Nanobody design against a TPR repeat-containing protein

The target is a TPR repeat-containing protein from Nitratireductor pacificus.

Target sequence: MMHEELKPTEQAAFDRANRGIELGVDAKHAQSLEEWRAATEIVGSGDVREDLAQWVKSGYGAALYDTGAYAEAIEIALETLQWSEAQRSVLSLLTVARSQLALGYTDAAKPYLQKIHERIGADIYEQFEDDKHATIRSAL

Starting nanobody, numbered sequentially along its chain: QVQLVESGGALVQPGGSLRLSCAASGFTFIFLYMRWYRQAPGKEREWVAGMILDIDFKSYEDSVKGRFTISRDDARNTVYLQMNSLKPEDTAVYYCNVASKKEYWGQGTQVTVSS

In silico complex, binder last:
């Protein structure tokens, strides 16, 4: 069975996203964000698989959250939300919910927390710091 | 907690094949990108192949394209690396890696390609 060749734009976007992941794990969030931004620009300008474009954008939203850019993180994550939910991924939901809680918008976060819980059950608590757990319990 | 266990490493002759396995347990990740790395003696660890599980997207380092194939078995939470046309320069300890909010590594499995 032969693999389909990656387009140069797909490989370039993936390489930048992969670099973004490595930097993010090392807590170099500003540098990580720049790699994710570059990956996002590549998929926005090129002929790439739509699922890769959505995956890159969902990671970019999470990278924005990691730097404290909560309003922008919400904006980007909402753009990928419908796709993310269709793929069993909760990343875009998590970005919206985490950013809304960080901004103090607890009521706005509630429907997103409920959707996350529908998808991953009790594992939702591992996705938030301990000081958010009481809020999550109240919303569910 | 997430645990990754690699297996399948062996001594093989040049031109041979091996299939490595990476069994994941303890958690289903939300943003799951599984990768294979390798580290030859005296060298830095290098990325070999990766798979974005949510979208069935696969990518390979240039020197292994056409020879290595990454795949998965969702029922067993296992990712595979099929290695064909093995060369002496493929000799390394192969590591499975998952990165999301945290990074998880297996202990590695030794692949030796020697005539």
């Amino acid at each position: 069975m032969m693999h389909e060749e990656l387009k140069p734009t797909e490989q370039a976007a993936f390489d930048r996203a992969n670099r973004g992941i490595e930097l993010g794990v090392d807590a170099k969030h500003a540098q990580s964000l720049e790699e994710w931004r570059a990956a996002t620009e590549i998929v926005g300008s090129g002929d790439v698989r739509e699922d890769l474009a959505q995956w890159v954008k969902s990671g970019y939203g999470a990278a924005l959250y990691d730097t404290g850019a909560y309003a922008e993180a919400i904006e980007i994550a909402l753009e990928t939300l419908q796709w993310s939910e269709a793929q069993r991924s909760v990343l875009s939901l998590l970005t919206v919910a985490r950013s809304q809680l960080a901004l103090g918008y607890t009521d706005a976060a509630k429907p997103y927390l409920q959707k996350i819980h529908e998808r991953i059950g009790a594992d939702i608590y591992e996705q938030f710091e301990d000081d958010k757990h009481a809020t999550i319990r109240s919303a569910l | 907690q997430v645990q990754l266990v690699e297996s399948g490493g062996a001594l093989v002759q040049p031109g041979g094949s091996l299939r490595l396995s990476c069994a994941a347990s303890g958690f289903t990740f939300i943003f799951l990108y599984m990768r294979w790395y390798r580290q030859a003696p005296g060298k830095e660890r290098e990325w070999v192949a990766g798979m974005i599980l949510d979208i069935d997207f696969k990518s390979y380092e240039d020197s292994v394209k056409g020879r290595f194939t990454i795949s998965r078995d969702d029922a067993r939470n296992t990712v595979y690396l099929q290695m064909n046309s093995l060369k002496p320069e493929d000799t390394a300890v192969y590591y499975c890696n998952v990165a999301s909010k945290k990074e998880y590594w297996g202990q590695g499995t030794q692949v030796t390609v020697s005539s």

All structures here are computed, not measured, as is every verdict on whether a change strengthens binding, weakens it or leaves it alone.

Step 1. The binder changes Lys101Ser and Glu103Asn, both in CDR3, rank better than the start and give the current lead. Lys101 sits close to the target's Arg98, another positive charge, whereas Ser101 hydrogen-bonds to target Gln127. Position 103 rests against target Val25 either way. Relief of charge repulsion is a plausible reason, though neither change is tested alone.

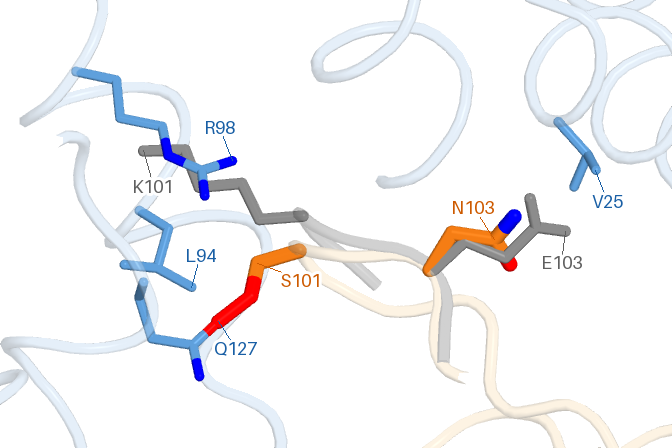
Lys101Ser and Glu103Asn near target Val25, Arg98 and Gln127, with the old binder laid onto the new pose, old side chains gray, new ones orange and target residues blue. Each close-up shows one of several predicted models, with close polar atoms joined by dashes; the text follows the consensus of the predictions, so the two can differ.

Step 2. With Ile55Glu in CDR2 and Ser101Ala in CDR3, predicted affinity is lower than the current lead's. Ile55 lies against target Asp51, Leu52 and Trp83, and its backbone hydrogen-bonds to target Arg49; glutamate gives up these contacts. Alanine, lacking a hydroxyl, loses the bond to target Gln127. Either loss could matter.

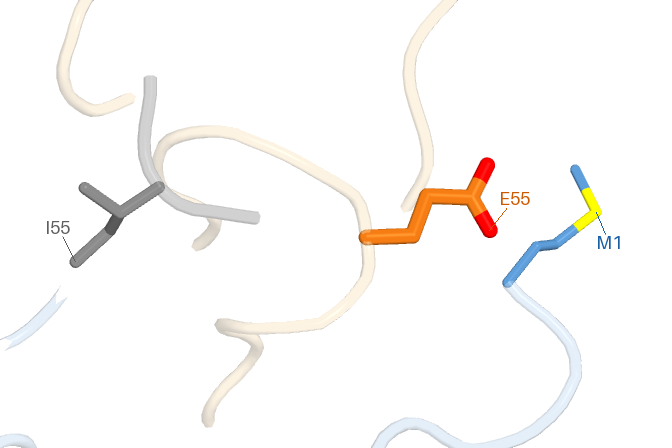
Ile55Glu near target Met1, with the old binder laid onto the new pose.

Step 3. Ile55Glu alone is predicted to be harmful and is dropped. Glutamate again leaves the isoleucine's site, now only grazing target His3. A largely nonpolar patch that includes the target's acidic Asp51 is probably a poor place to bury a negative charge.

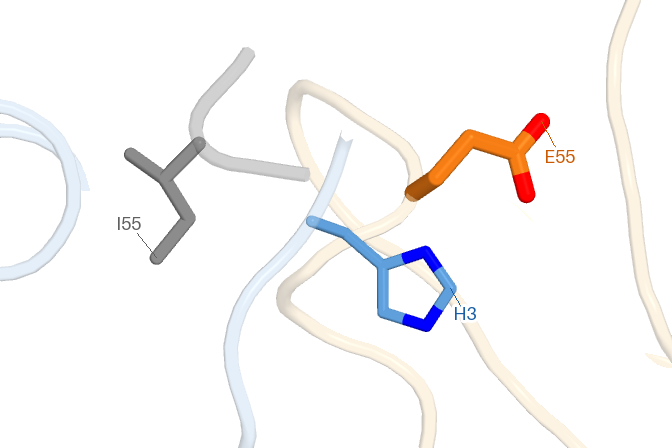
Ile55Glu near target His3, with the old binder superimposed on the new pose.

Step 4. Ile52Tyr, in CDR2, comes out ahead in the prediction and joins the current lead. Isoleucine contacts target Phe14 and Trp55. Tyrosine keeps Phe14, reaches target Ile21 and hydrogen-bonds to target Asn18. Its broad ring may suit this helical surface, although the binder also shifts, so the benefit need not be local.

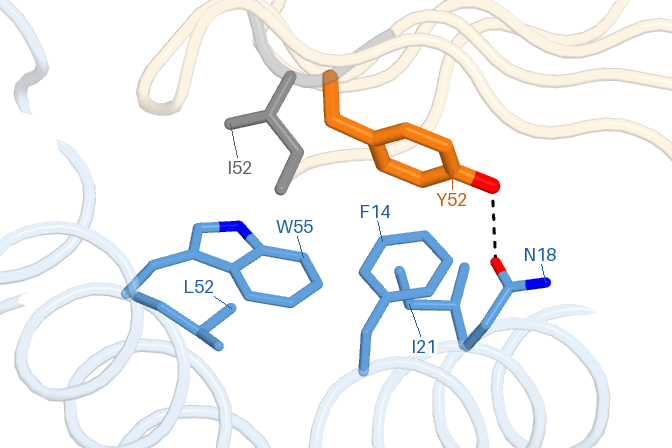
Ile52Tyr among target Phe14, Asn18, Ile21 and Trp55.

Step 5. Tyr52Leu with Ser101Trp ranks far worse, and the current lead stands. Leu52 touches target Phe14 and Trp55, much as isoleucine does, without tyrosine's contacts to Ile21 and Asn18. Ser101, which in the current lead hydrogen-bonds to target Arg98, gives way to a bulky ring against target Tyr65 and Arg98. The pose moves, and either change could be responsible.

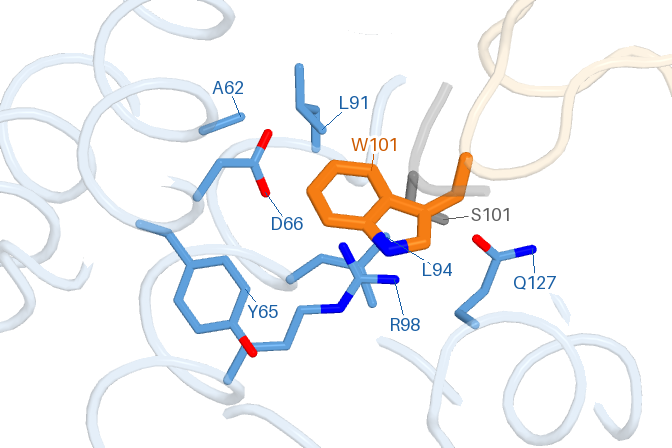
Ser101Trp beside target Tyr65, Leu94, Arg98 and Gln127.

Step 6. Phe27Leu, Ser59Thr and Ser101Thr, one in each CDR, are together inferior by the score and are set aside. Position 27 stays at the fringe near target Asp123, and position 59 stays against target Phe14. Thr101 trades a hydrogen bond with target Arg98 for one with Gln127 and adds packing against Leu94. Elsewhere, binder Ile55 loses its backbone bond to target Arg49. These modest differences do not clearly explain the result.

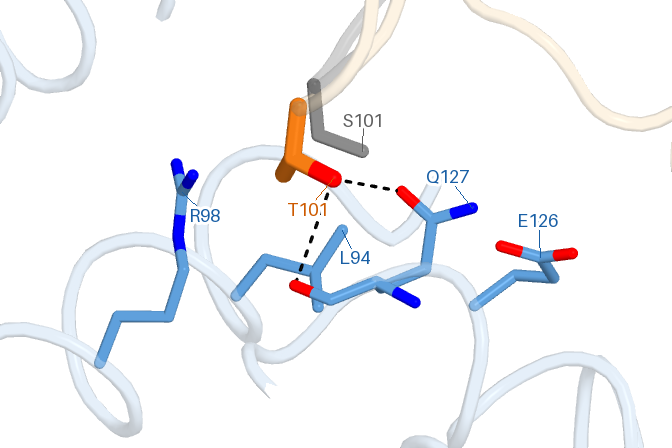
Ser101Thr near target Leu94, Arg98, Glu126 and Gln127.

Step 7. Phe29Ser in CDR1, Ile55Phe in CDR2 and Asn97Phe in CDR3 give higher predicted affinity, and all are carried forward. Phe55 covers the same target residues as isoleucine, namely Phe14, Asp51, Leu52 and Trp55, while the backbone bond to target Arg49 passes to binder Asp56. Phe97 settles against target Val25, which asparagine hardly reaches. Ser29 gives up contacts with target Ile120, Asp123 and Gln127. Added nonpolar surface at 55 and 97 may outweigh that loss, but the contributions cannot be separated.

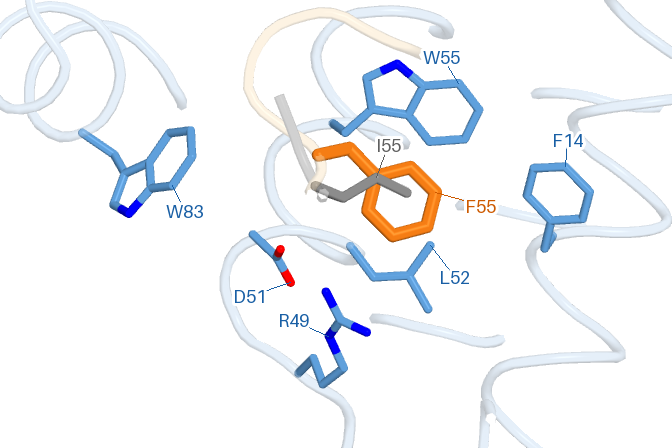
Ile55Phe among target Phe14, Arg49, Asp51, Leu52 and Trp55.

Step 8. Leu32Ser in CDR1 and Phe57Met in CDR2 come out far behind the current lead in the prediction. Leu32 leans on target Leu91, which the shorter serine only skims, while Met57 keeps phenylalanine's contacts with target Leu6 and Phe14. Binder Tyr33 also parts from target Trp55, and binder Asp56 loses its backbone bonds to the target. The local contacts cast more suspicion on position 32, without proving it.

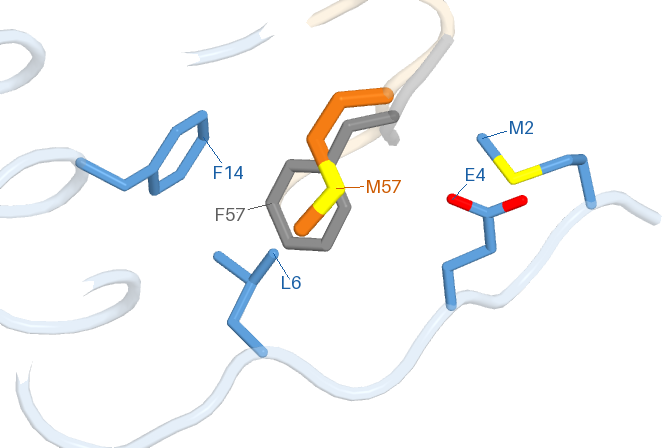
Phe57Met near target Glu4, Leu6 and Phe14.

Step 9. Tyr52Ile, Phe55Ile, Phe97Asn and Ser101Lys, all returns to starting residues, rank far worse and are discarded. Ile52 retains target Phe14 and Trp55, but Ile55 loses both, and Asn97 lets go of target Val25. Lys101 replaces serine's hydrogen bonds to target Glu126 and Gln127 with a positive charge beside target Arg98. Reduced packing and renewed repulsion probably combine in this shifted pose.

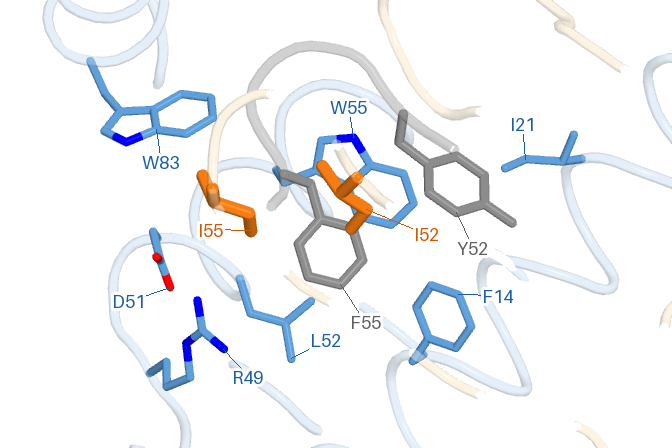
Phe55Ile and Tyr52Ile near target Phe14, Asp51, Trp55 and Trp83.

Step 10. Ile30Tyr in CDR1, Asp56Ser and Phe57Met in CDR2, and Ala99Lys in CDR3 are jointly predicted to be helpful, producing a new current lead. Tyr30 extends beyond target Val90 to Ser89 and Ile120 and hydrogen-bonds to Gln127. Ser56 removes a negative charge near target Glu4, though aspartate's backbone bonds go too. Lys99 forms a salt bridge with target Asp66, where alanine has no lasting contact. The pose shifts, bringing binder Leu32 against target Trp55 and Ser58. Better charge matching may contribute, and Met57, still on target Leu6 and Phe14, appears tolerable here.

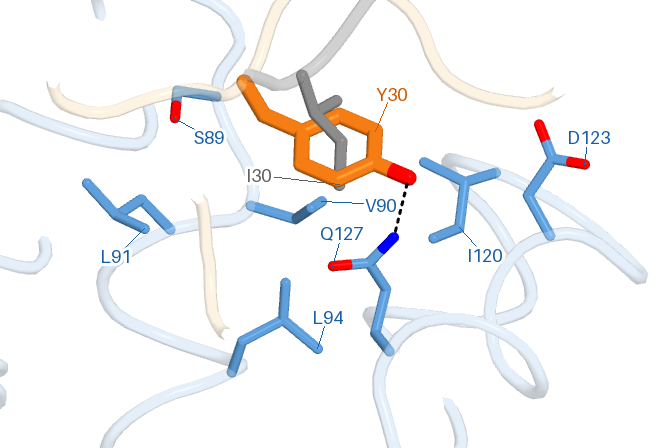
Ile30Tyr among target Ser89, Val90, Ile120 and Gln127.

Step 11. Gly26Asn in CDR1 and Leu53Val in CDR2 are predicted to be harmless, ranking about level with the current lead, which stays. Position 26 remains only marginally in touch with target Asp123. Leu53 contacts target Asp51, Leu52 and Trp55, whereas valine merely brushes Trp55. That packing seems dispensable, unless a new salt bridge from binder Arg45 to target Asp26 compensates.

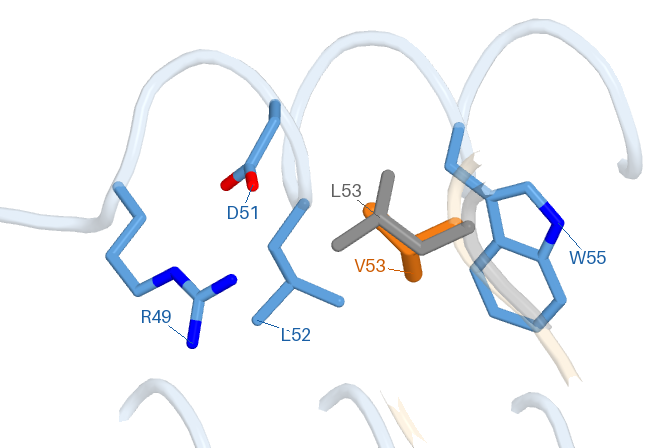
Leu53Val near target Asp51, Leu52 and Trp55.

Step 12. After Leu53Asn, Ser59Asn and Lys99Met, predicted affinity is lower, so none is kept. Asn53 has no stable partner, while Asn59 gains contact with target Phe14. Met99 lies against target Val25 but cannot replace the salt bridge to Asp66. The binder also moves, pulling its Leu32 off target Trp55 and Ser58. Since step 11 sheds packing at 53 without evident cost, the lost bridge and the movement may matter more.

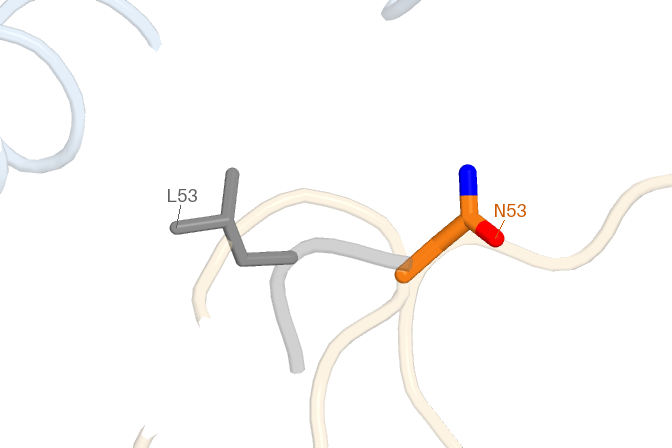
Leu53Asn, with the old binder laid onto the new pose and no target residue close enough to draw.

Step 13. Arg35His in CDR1 with Phe97Tyr in CDR3 is far inferior by the score and is rejected. In the current lead, Arg35 forms a salt bridge with target Glu22, hydrogen-bonds to Asn18 and lies along Ile21, while Phe97 covers target Val25. The variant cannot be placed reliably on the target, so its contacts are unknown. Histidine, shorter and mostly neutral, would probably lose the bridge, but the added hydroxyl at 97 could also interfere.

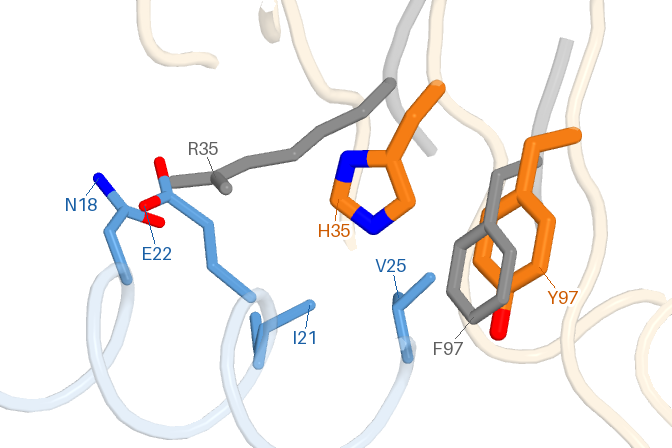
Arg35His and Phe97Tyr with target Asn18, Ile21, Glu22 and Val25.

Step 14. The neighbouring CDR1 changes Leu32Gln and Tyr33Val give much lower predicted affinity than the current lead. Leu32 nestles among target Trp55, Ser58, Gly59 and Leu91, with a backbone hydrogen bond to Trp55; glutamine keeps only Leu91. Val33 still meets target Ile21, though with a smaller side chain. A polar amide likely suits the leucine's site poorly, but losing the ring at 33 may add to the cost.

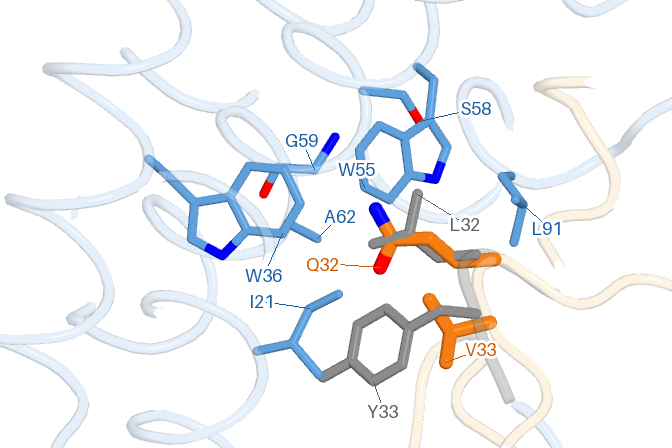
Leu32Gln and Tyr33Val near target Ile21, Trp55, Ser58, Gly59 and Leu91.

Step 15. Leu32Ser by itself ranks worse, so leucine stays. Serine retains target Leu91 but loses Trp55, Ser58 and Gly59, along with the backbone bond. This isolates position 32 and suggests that it needs nonpolar bulk, consistent with steps 8 and 14. The drop is smaller than in those steps, so it may not account for them entirely.

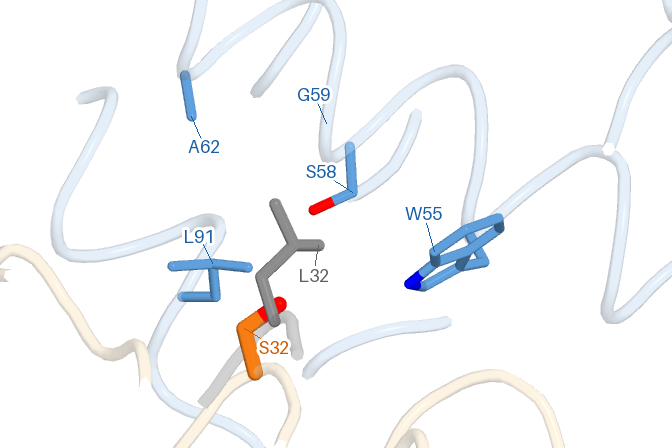
Leu32Ser among target Trp55, Ser58, Gly59 and Leu91.

Step 16. Tyr30Thr in CDR1 and Asp54Gly in CDR2 are superior by the score and enter the current lead. Thr30 rests against target Leu94 and Gln127, giving up tyrosine's hydrogen bond and its contacts with target Ser89, Val90 and Ile120. The backbone of binder Ser29 now hydrogen-bonds to target Ser89 and Val90. Asp54 has no persistent contact, and glycine lightly approaches target Asp51, Trp83 and Gln87. Smaller residues may let the loops seat more closely, though neither change can take the credit alone.

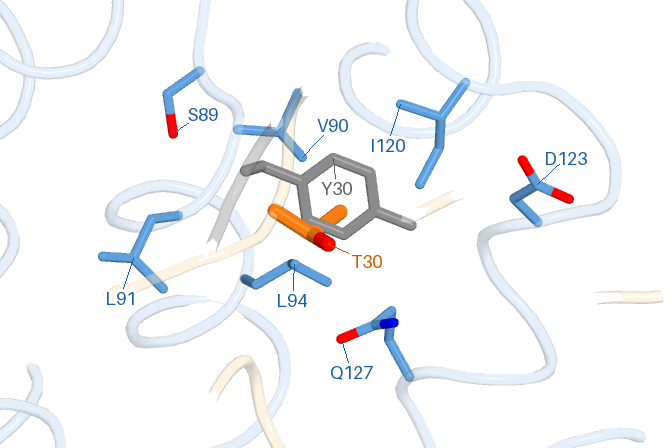
Tyr30Thr near target Ser89, Val90, Leu94 and Gln127.

Step 17. Gly54Leu in CDR2, with Ser100Asn and Ser101Glu in CDR3, comes out far behind in the prediction and is not adopted. Leu54 gains packing against target Trp83, Gln87 and Ser89, and Asn100 preserves a hydrogen bond to target Gln127. Glu101 makes a salt bridge with target Arg98 but loses serine's hydrogen bonds to Arg98 and Gln127. Binder Ser29 also loses its backbone pairing with target Val90. The larger side chains may disturb the close fit by more than their new contacts repay.

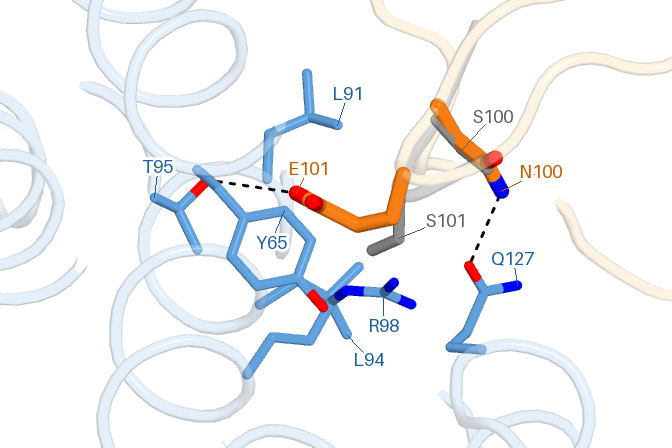
Ser101Glu and Ser100Asn near target Leu94, Arg98 and Gln127.

The best design overall is the one from step 16. It ranks far better than the start, and its interface is predicted with confidence.

Final sequence: QVQLVESGGALVQPGGSLRLSCAASGFTSTFLYMRWYRQAPGKEREWVAGMYLGFSMKSYEDSVKGRFTISRDDARNTVYLQMNSLKPEDTAVYYCFVKSSKNYWGQGTQVTVSS

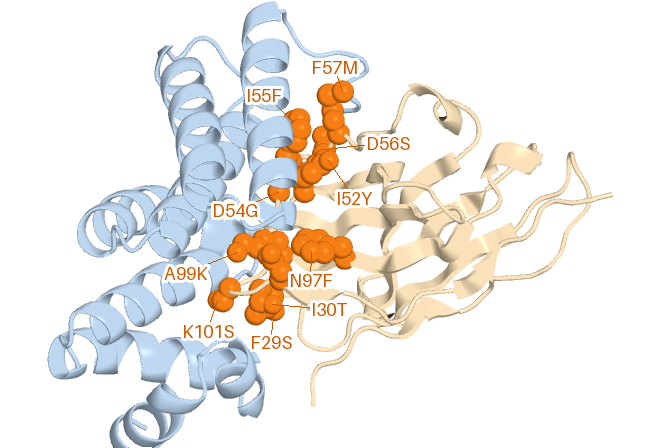
The whole final complex, with the target pale blue, the binder pale orange and side chains that differ from the start shown as orange spheres.

The predictions favor a binder that covers the target's nonpolar surface around Phe14, Leu52, Trp55 and Leu91. Single changes support leucine at binder position 32, tyrosine at 52 and a nonpolar residue at 55, where the best design has phenylalanine. Binder Tyr33 against target Ile21 and Trp55, and binder Phe97 against target Val25, extend this cover, though their support comes only from combined changes.

Around that core, combined changes point to matched charges and compact loops. The favored designs pair binder Arg35 with target Glu22 and binder Lys99 with target Asp66, and have neutral serine at 56. Small residues at binder positions 29, 30 and 54 accompany backbone bonding to target Ser89 and Val90, while serine at 101 hydrogen-bonds to target Arg98 and Gln127.

The predictions argue against glutamate at binder position 55 and polar side chains at 32. Less directly, they discourage replacing Arg35 or Lys99, or exchanging Ser101 for a bulky or charged residue, even one that offers a new salt bridge.